Mutating an antibody Fv against a DUF5659 domain-containing protein

The starting design is an antibody Fv modelled against a DUF5659 domain-containing protein from Leifsonia sp. 71-9, possibly a single domain of it. All structures and changes in binding described here come from computation, not from measurement.

Target sequence: MTRQEALDIMQNEDLEQFAFFGLPYHPNRVLIYKRGAQWIVENTDERAAPGATRTFVSEEGALDLFVERLRLSAVE

Starting design: VH: EVQLQESGPGLVKPSETLSLTCTVSGDSMKNNGGNWIRQPPGRALEWMGYIDNDGNTYYSLSLRSRITISRDTSKNQYSLRLSSVTAADTAMYYCALGRGAFLTLDYWGQGTTVTVSS VL: DIVLTQSPSSLSASVGDRVTITCRASESTSEVDDLQGHWFQQKPGKAPKLLIYLDDILQSGVPSRFSGSGSGTDFTLTISSLQPEDFATYYCQQAYDDPLTFGQGTKLEIK

Predicted starting complex, target first:
Amino acid sequence: MTRQEALDIMQNEDLEQFAFFGLPYHPNRVLIYKRGAQWIVENTDERAAPGATRTFVSEEGALDLFVERLRLSAVE
Amino acid sequence: EVQLQESGPGLVKPSETLSLTCTVSGDSMKNNGGNWIRQPPGRALEWMGYIDNDGNTYYSLSLRSRITISRDTSKNQYSLRLSSVTAADTAMYYCALGRGAFLTLDYWGQGTTVTVSS
Amino acid sequence: DIVLTQSPSSLSASVGDRVTITCRASESTSEVDDLQGHWFQQKPGKAPKLLIYLDDILQSGVPSRFSGSGSGTDFTLTISSLQPEDFATYYCQQAYDDPLTFGQGTKLEIK
Repeated sequence: MTRQEALDIMQNEDLEQFAFFGLPYHPNRVLIYKRGAQWIVENTDERAAPGATRTFVSEEGALDLFVERLRLSAVE
Repeated sequence: EVQLQESGPGLVKPSETLSLTCTVSGDSMKNNGGNWIRQPPGRALEWMGYIDNDGNTYYSLSLRSRITISRDTSKNQYSLRLSSVTAADTAMYYCALGRGAFLTLDYWGQGTTVTVSS
Repeated sequence: DIVLTQSPSSLSASVGDRVTITCRASESTSEVDDLQGHWFQQKPGKAPKLLIYLDDILQSGVPSRFSGSGSGTDFTLTISSLQPEDFATYYCQQAYDDPLTFGQGTKLEIK
């Protein structure tokens, strides 16, 4: 999905509280960020330790997983 | 409809503690964190620190030894304490709410001037 | 800390001009080499106003003549057709690495 589509979903489904666009300094988030040519999606625990890391060659592929994980966080 | 208002003394003596309160009205605290930003006269903006919805605090490195940000959720308020002030702490002080997912600064107070002088 | 340097520090332009302001991180982190930034407008005596976030997302209520982009550690703000009300100081911000930092500002004057 596109970045704008992901942002719209996050607002409409109230998912922003589970998200972070940036480095894994914040606890208990689903993260998305770019490193070199790769897009990274991962989760942080209560100590802000990153895990469940997946990498993508495109933002669109990363955003599909990012939104999926946000939706999982909302039902937990 | 979200509104922020800074309050506190406009004059603080050197070596004392600067203390400000941000009162928030509106219904945006769910996804927003409380930020303090200052601007010395004729100078650039300086982010001071942030408190998130879980009460975690994040401070600028230069202020970390002197700053405390706290939150009173029952009053929709958060506060700034800056200890051991000098003339270099004279500035306009803003509170701002930002979305924690992006660390944006979406809603700003009008600002309050604090002068550090004898 | 990431230090952000804006270019130019001041700019004078005419109504209708295309204006570009650049923000560059002087040091990238080993964790992220494509930073995303935010842009603010501040008019004299007023609080800053968020214009652009995540490099290129337009904040609600901001005119479409404002646009942003980012590549590596560089962010740009573009005003496609300068208007008299765009006289202000512009700040970039990075929000990916602790602590958050602002650029030194760019003062835009209308001829």

Binder residues are marked HC (heavy chain) or LC (light chain), and numbering runs sequentially along each chain rather than following an antibody scheme.

CDR-H3 lies against a target strand. HC Ala101 makes a backbone-to-backbone hydrogen bond with target Phe21, HC Phe102 nestles among target Leu7, Met10, Glu16 and Phe21, and HC Leu103 rests on target Phe20. LC Leu54 and Ile57 extend this largely hydrophobic contact. Around it, salt bridges join HC Lys30 to target Asp14, LC Glu31 to target Arg35, and LC Asp34 to target Lys34. Each mutant is built from and compared with the baseline, the best design so far.

1. LC p.Ile57Val leaves computed binding about level. This CDR-L2 residue leans on Leu7 in a target helix, and valine keeps the contact despite being one carbon smaller. The extra carbon apparently contributes little, and the starting design remains the baseline.

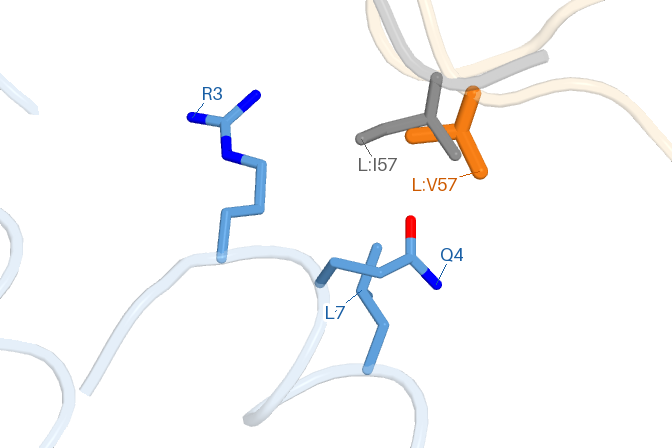
LC p.Ile57Val beside target Arg3, Gln4 and Leu7, with the old side chain gray, the new one orange and target residues blue. Here and below, any dashes link polar atoms that lie close in one sampled model; some don't hold up in repeat predictions, and the text doesn't count them.

2. With HC p.Gly100Met + LC p.Asp33Asn + LC p.Tyr96Glu, computed binding goes down sharply. In the baseline, HC Gly100 grazes target Phe20, LC Asp33 hydrogen-bonds to the backbone of target Gly36, and LC Tyr96 covers target Gly22. The mutant cannot be placed reliably on the target. Lost glycine flexibility or a charge replacing an aromatic ring could be responsible, but the mutations cannot be judged separately.

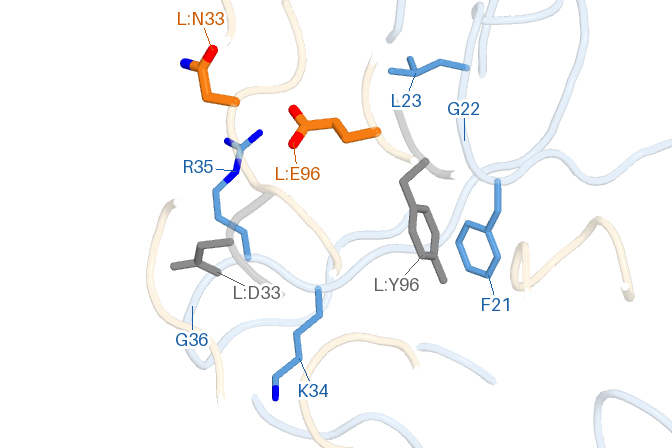
LC p.Tyr96Glu + LC p.Asp33Asn, with target Gly22, Gly36 and their neighbours.

3. HC p.Ala101Ile sends computed binding far down. The alanine fits against target Glu16 and Ala19 while its backbone pairs with target Phe21. No dependable pose emerges for isoleucine, but a larger, branched side chain would plausibly hold the two backbones too far apart to bond.

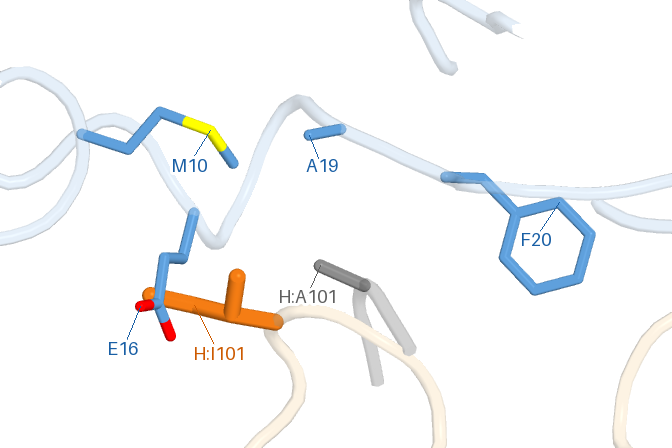
HC p.Ala101Ile laid onto the baseline pose, with target Met10, Glu16, Ala19 and Phe20.

4. After HC p.Phe102Trp, computed binding goes down by a wide margin. Tryptophan still reaches target Leu7 and Met10 but gives up Glu16 and Phe21, suggesting that the larger ring cannot seat in the same way. New contacts elsewhere do not compensate: HC Asn31 hydrogen-bonds to target Asp14, HC Asp54 forms a salt bridge with target Arg29, and HC Tyr58 meets target Pro24.

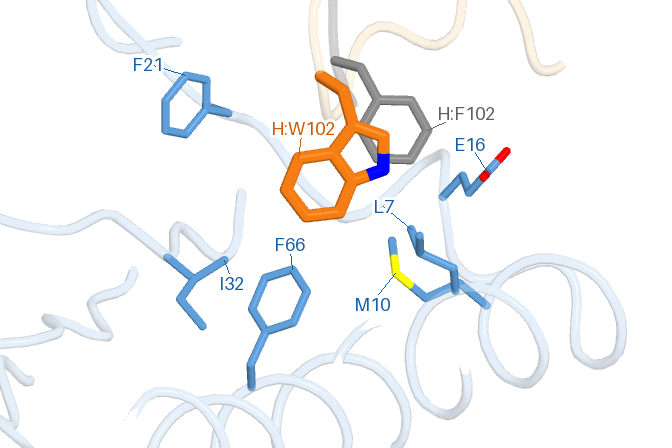
HC p.Phe102Trp among target Leu7, Met10, Glu16, Phe21, Ile32 and Phe66.

5. HC p.Arg99Phe takes computed binding steeply down. This CDR-H3 arginine only brushes target Glu16, and the mutant's placement is uncertain, so direct contacts do not explain the loss. Arginine may support the loop's shape or supply a useful positive charge near the glutamate.

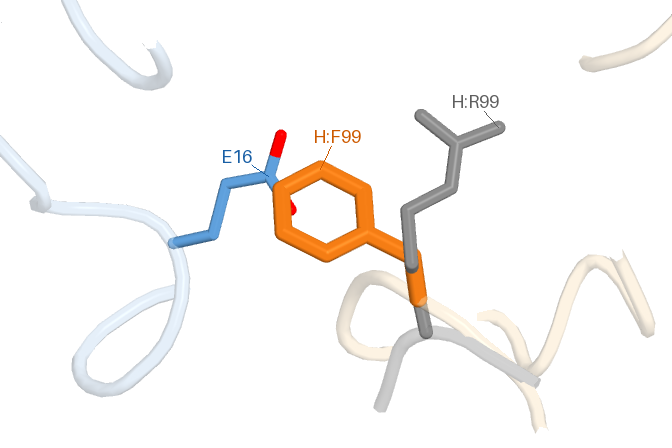
HC p.Arg99Phe laid onto the baseline pose, near target Glu16.

6. For HC p.Arg99Lys + HC p.Ala101Val + LC p.Val32Ile, computed binding goes down heavily. No trustworthy pose shows what becomes of the CDR-H3 contacts, or of the packing between LC Val32 and target Leu23. Each mutation looks conservative, yet valine branches next to the backbone just as isoleucine does in mutant 3. Crowding at HC position 101 is therefore a reasonable suspect, though it is not isolated here.

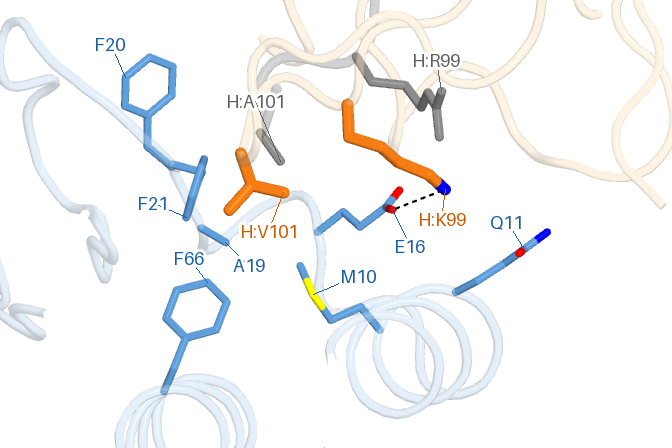
HC p.Ala101Val + HC p.Arg99Lys, with target residues including Glu16, Ala19, Phe20 and Phe21.

7. LC p.Tyr53Arg drives computed binding far down. This framework tyrosine makes no persistent contact with the target, yet the mutant has no convincing pose. Because the tyrosine adjoins LC Leu54, which lies on target Phe21, its role may be to brace residues that do make contact.

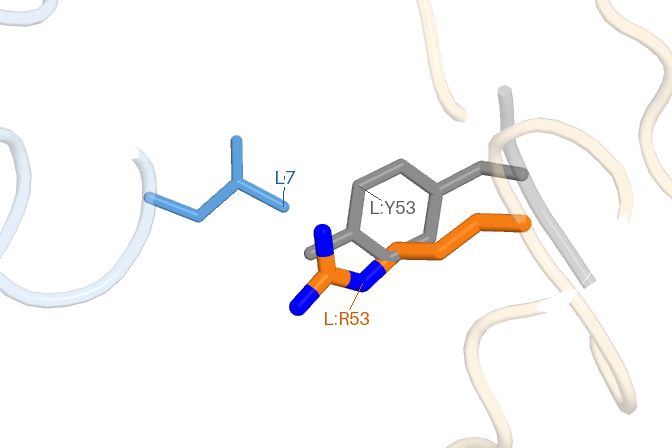
LC p.Tyr53Arg, shown with target Leu7.

8. With HC p.Arg99Ser, computed binding goes down a long way. Serine hydrogen-bonds to target Glu16, which arginine hardly reaches, and LC Tyr96 gains a backbone-to-backbone hydrogen bond with target Leu23. However, the salt bridge from HC Lys30 to target Asp14 disappears. Since both a small polar residue and a large aromatic one fare poorly here, arginine's charge or structural role seems to matter more than direct contact.

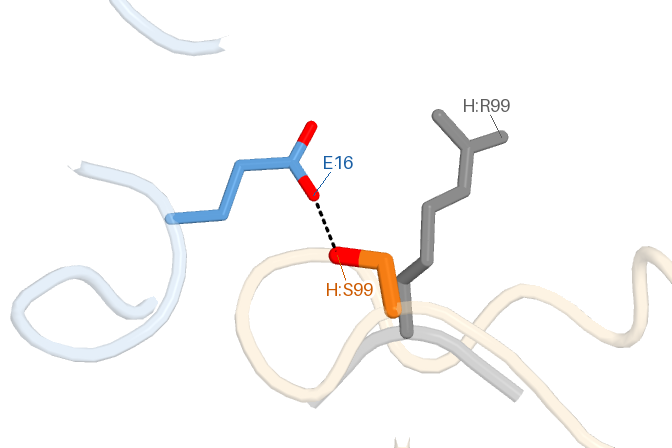
HC p.Arg99Ser beside target Glu16.

9. HC p.Ala101Tyr brings computed binding sharply down. Alanine's close fit against target Glu16 and Ala19 gives way to a complex that cannot be modelled with confidence. Tyrosine and isoleucine differ in shape and polarity, so their shared outcome points to size as the likely problem.

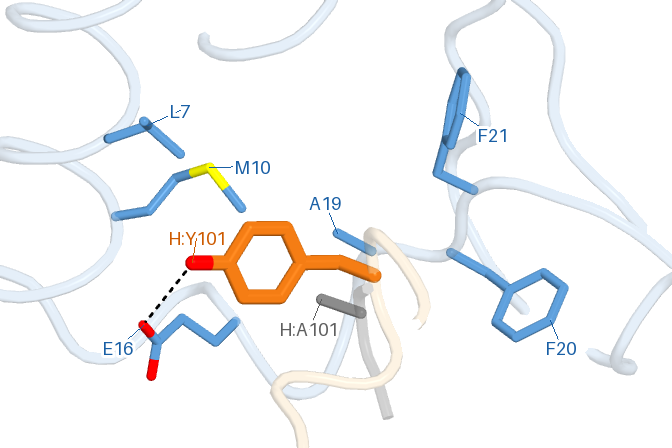
HC p.Ala101Tyr among target Leu7, Met10, Glu16, Ala19, Phe20 and Phe21.

10. Under HC p.Asn31Ser + HC p.Ala101Trp + LC p.Glu31Ile, computed binding goes down steeply. The mutant has no reliable pose. HC Asn31 only skims target Asp14, Glu16 and Gln17 in the baseline, whereas LC Glu31 makes a salt bridge with target Arg35 that isoleucine cannot form. Tryptophan also exceeds the apparent size limit at HC position 101, but each mutation's share of the loss is unknown.

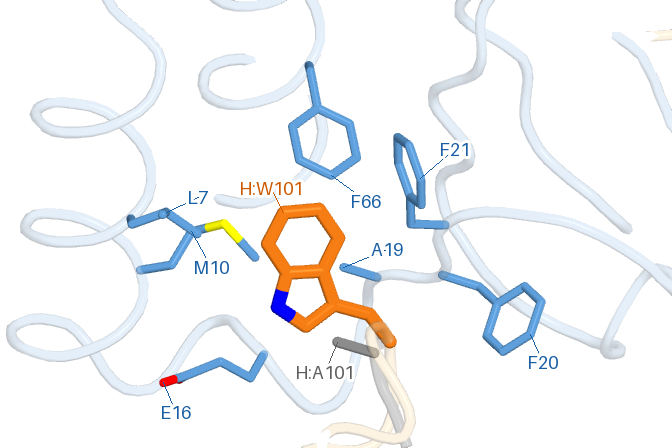
HC p.Ala101Trp, with target residues including Met10, Glu16, Ala19 and Phe21.

11. LC p.Glu31Asp + LC p.Asp97Gly + LC p.Pro99Ile moves computed binding down. The shorter LC Asp31 keeps the salt bridge to target Arg35 but loses the packing against Leu23 and Arg35. Glycine at LC position 97 gives up contact with target Leu23 and a hydrogen bond to Tyr25, merely grazing Pro24. LC position 99 has no lasting contact before or after. Elsewhere, HC Tyr58, LC Gln36 and LC Tyr96 lose their contacts with target His26, Arg3 and Gly22, respectively. The interface appears to loosen broadly, with no single mutation identifiable as the cause.

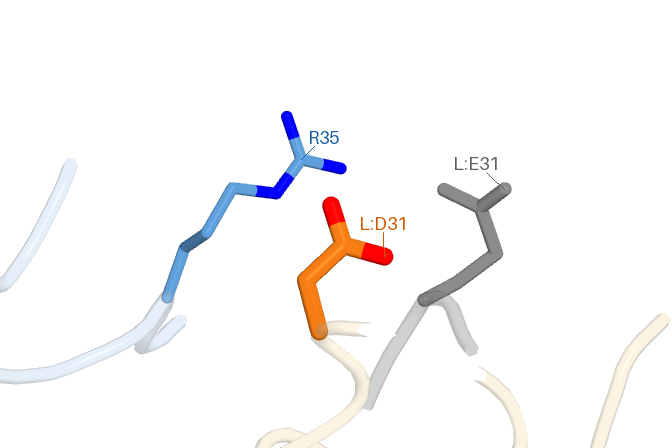
LC p.Glu31Asp and target Arg35, with the baseline binder laid onto the mutant's pose.

12. With LC p.Tyr53Val, computed binding goes down. Neither side chain steadily touches the target, so the contacts offer no explanation. The loss is milder than with arginine, as might be expected if a small hydrophobic residue preserves some of the ring's structural support. The baseline is still the starting design.

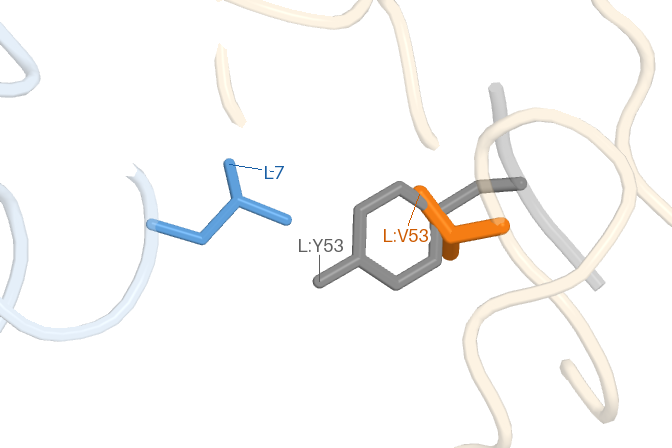
LC p.Tyr53Val, shown with target Leu7.

13. HC p.Asn56Arg + HC p.Phe102Ile + HC p.Leu103Ile pulls computed binding far down. In CDR-H2, HC Arg56 settles against target Pro27, which asparagine only brushes, and in CDR-H3, HC Ile103 stays on target Phe20. HC Ile102, however, holds only target Phe21, releasing Leu7, Met10 and Glu16. HC Arg99 gains packing with target Glu16 and LC Tyr96 a backbone hydrogen bond with target Leu23, while LC Gln36 loses its bond to target Arg3. Underfilling the phenylalanine's site is a plausible cause, although the other mutations may contribute.

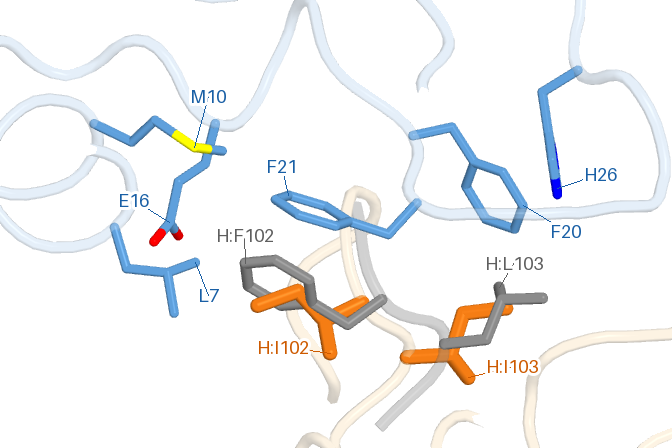
HC p.Phe102Ile + HC p.Leu103Ile, with target Leu7, Met10, Glu16, Phe20, Phe21 and His26.

14. For HC p.Asn31Asp + LC p.Asp97Gly + LC p.Asp98Asn, computed binding goes up. In CDR-H1, where asparagine only skims the surface, HC Asp31 lies against target Gln17 and forms a salt bridge with Arg29. Both CDR-L3 positions disengage, giving up the contacts of LC Asp97 with target Leu23 and Tyr25 and the faint touch of LC Asp98 on Tyr25. The new charge pair is an attractive explanation, especially as LC p.Asp97Gly also occurs in the unfavourable mutant 11, but removing negative charge from CDR-L3 might help too. All three mutations pass into the new baseline.

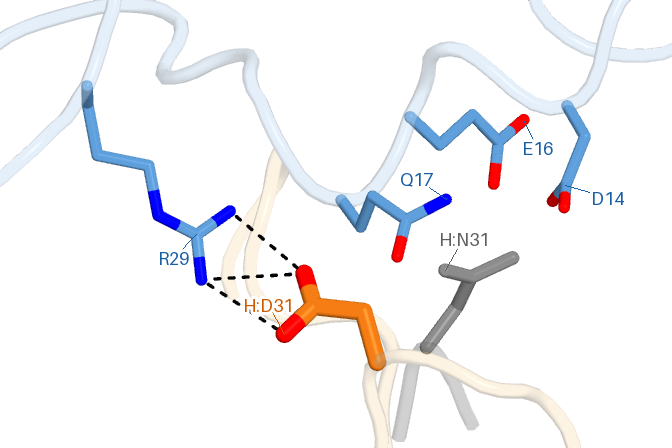
HC p.Asn31Asp among target Asp14, Glu16, Gln17 and Arg29.

15. LC p.Gln36Leu moves computed binding up from that baseline. This CDR-L1 position trades a hydrogen bond with target Arg3 for packing against target Phe21, while a hydrogen bond between HC Tyr50 and target His26 is also lost. Leucine joins HC Phe102 and LC Leu54 around the same target residue. Burying nonpolar surface probably yields more here than polar bonds that must compete with water. The mutation is kept.

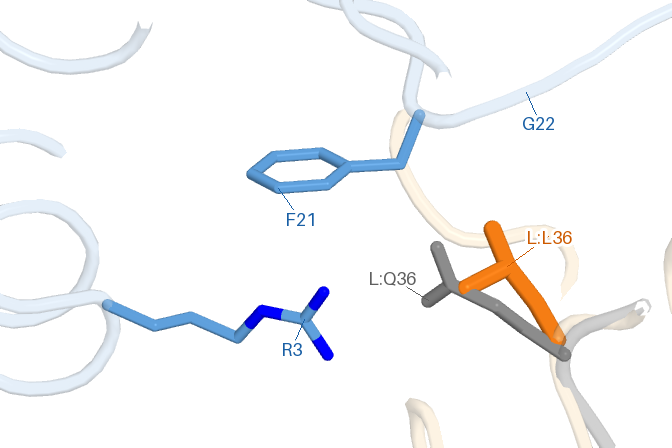
LC p.Gln36Leu beside target Arg3, Phe21 and Gly22.

The best design overall is mutant 15, which carries HC p.Asn31Asp + LC p.Gln36Leu + LC p.Asp97Gly + LC p.Asp98Asn. Its computed binding is up from the start, and its interface is predicted with confidence.

Final design: VH: EVQLQESGPGLVKPSETLSLTCTVSGDSMKDNGGNWIRQPPGRALEWMGYIDNDGNTYYSLSLRSRITISRDTSKNQYSLRLSSVTAADTAMYYCALGRGAFLTLDYWGQGTTVTVSS VL: DIVLTQSPSSLSASVGDRVTITCRASESTSEVDDLLGHWFQQKPGKAPKLLIYLDDILQSGVPSRFSGSGSGTDFTLTISSLQPEDFATYYCQQAYGNPLTFGQGTKLEIK

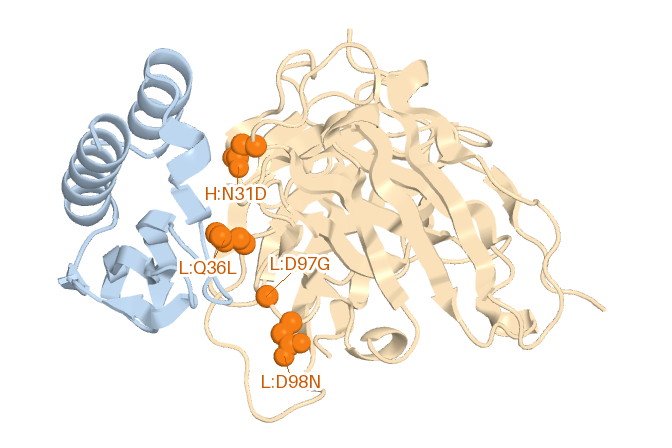
The whole final complex, with the target pale blue, the binder pale orange and side chains that differ from the start as orange spheres.

For this target, the predictions favor a closely fitted hydrophobic centre around its Phe21, Phe20, Leu7 and Met10. HC position 101 appears to need a side chain as small as alanine so that the backbones can pair, and HC position 102 does best with phenylalanine. Leucines at HC 103, LC 36 and LC 54 complete the patch, with either isoleucine or valine at LC 57. At the rim, the favored design matches charges, setting HC Lys30 against target Asp14 and HC Asp31 against target Arg29. It also keeps HC Tyr58 on target His26, and LC Asp33 and Asp34 on target Gly36 and Lys34, while doing without the acidic side chains of CDR-L3.

The predictions argue against adding bulk at HC 101, enlarging the ring at HC 102 and, less certainly, replacing that ring with a smaller aliphatic group. They also favor leaving HC Arg99 and LC Tyr53 in place: both make little or no contact with the target, yet every replacement tried takes computed binding down.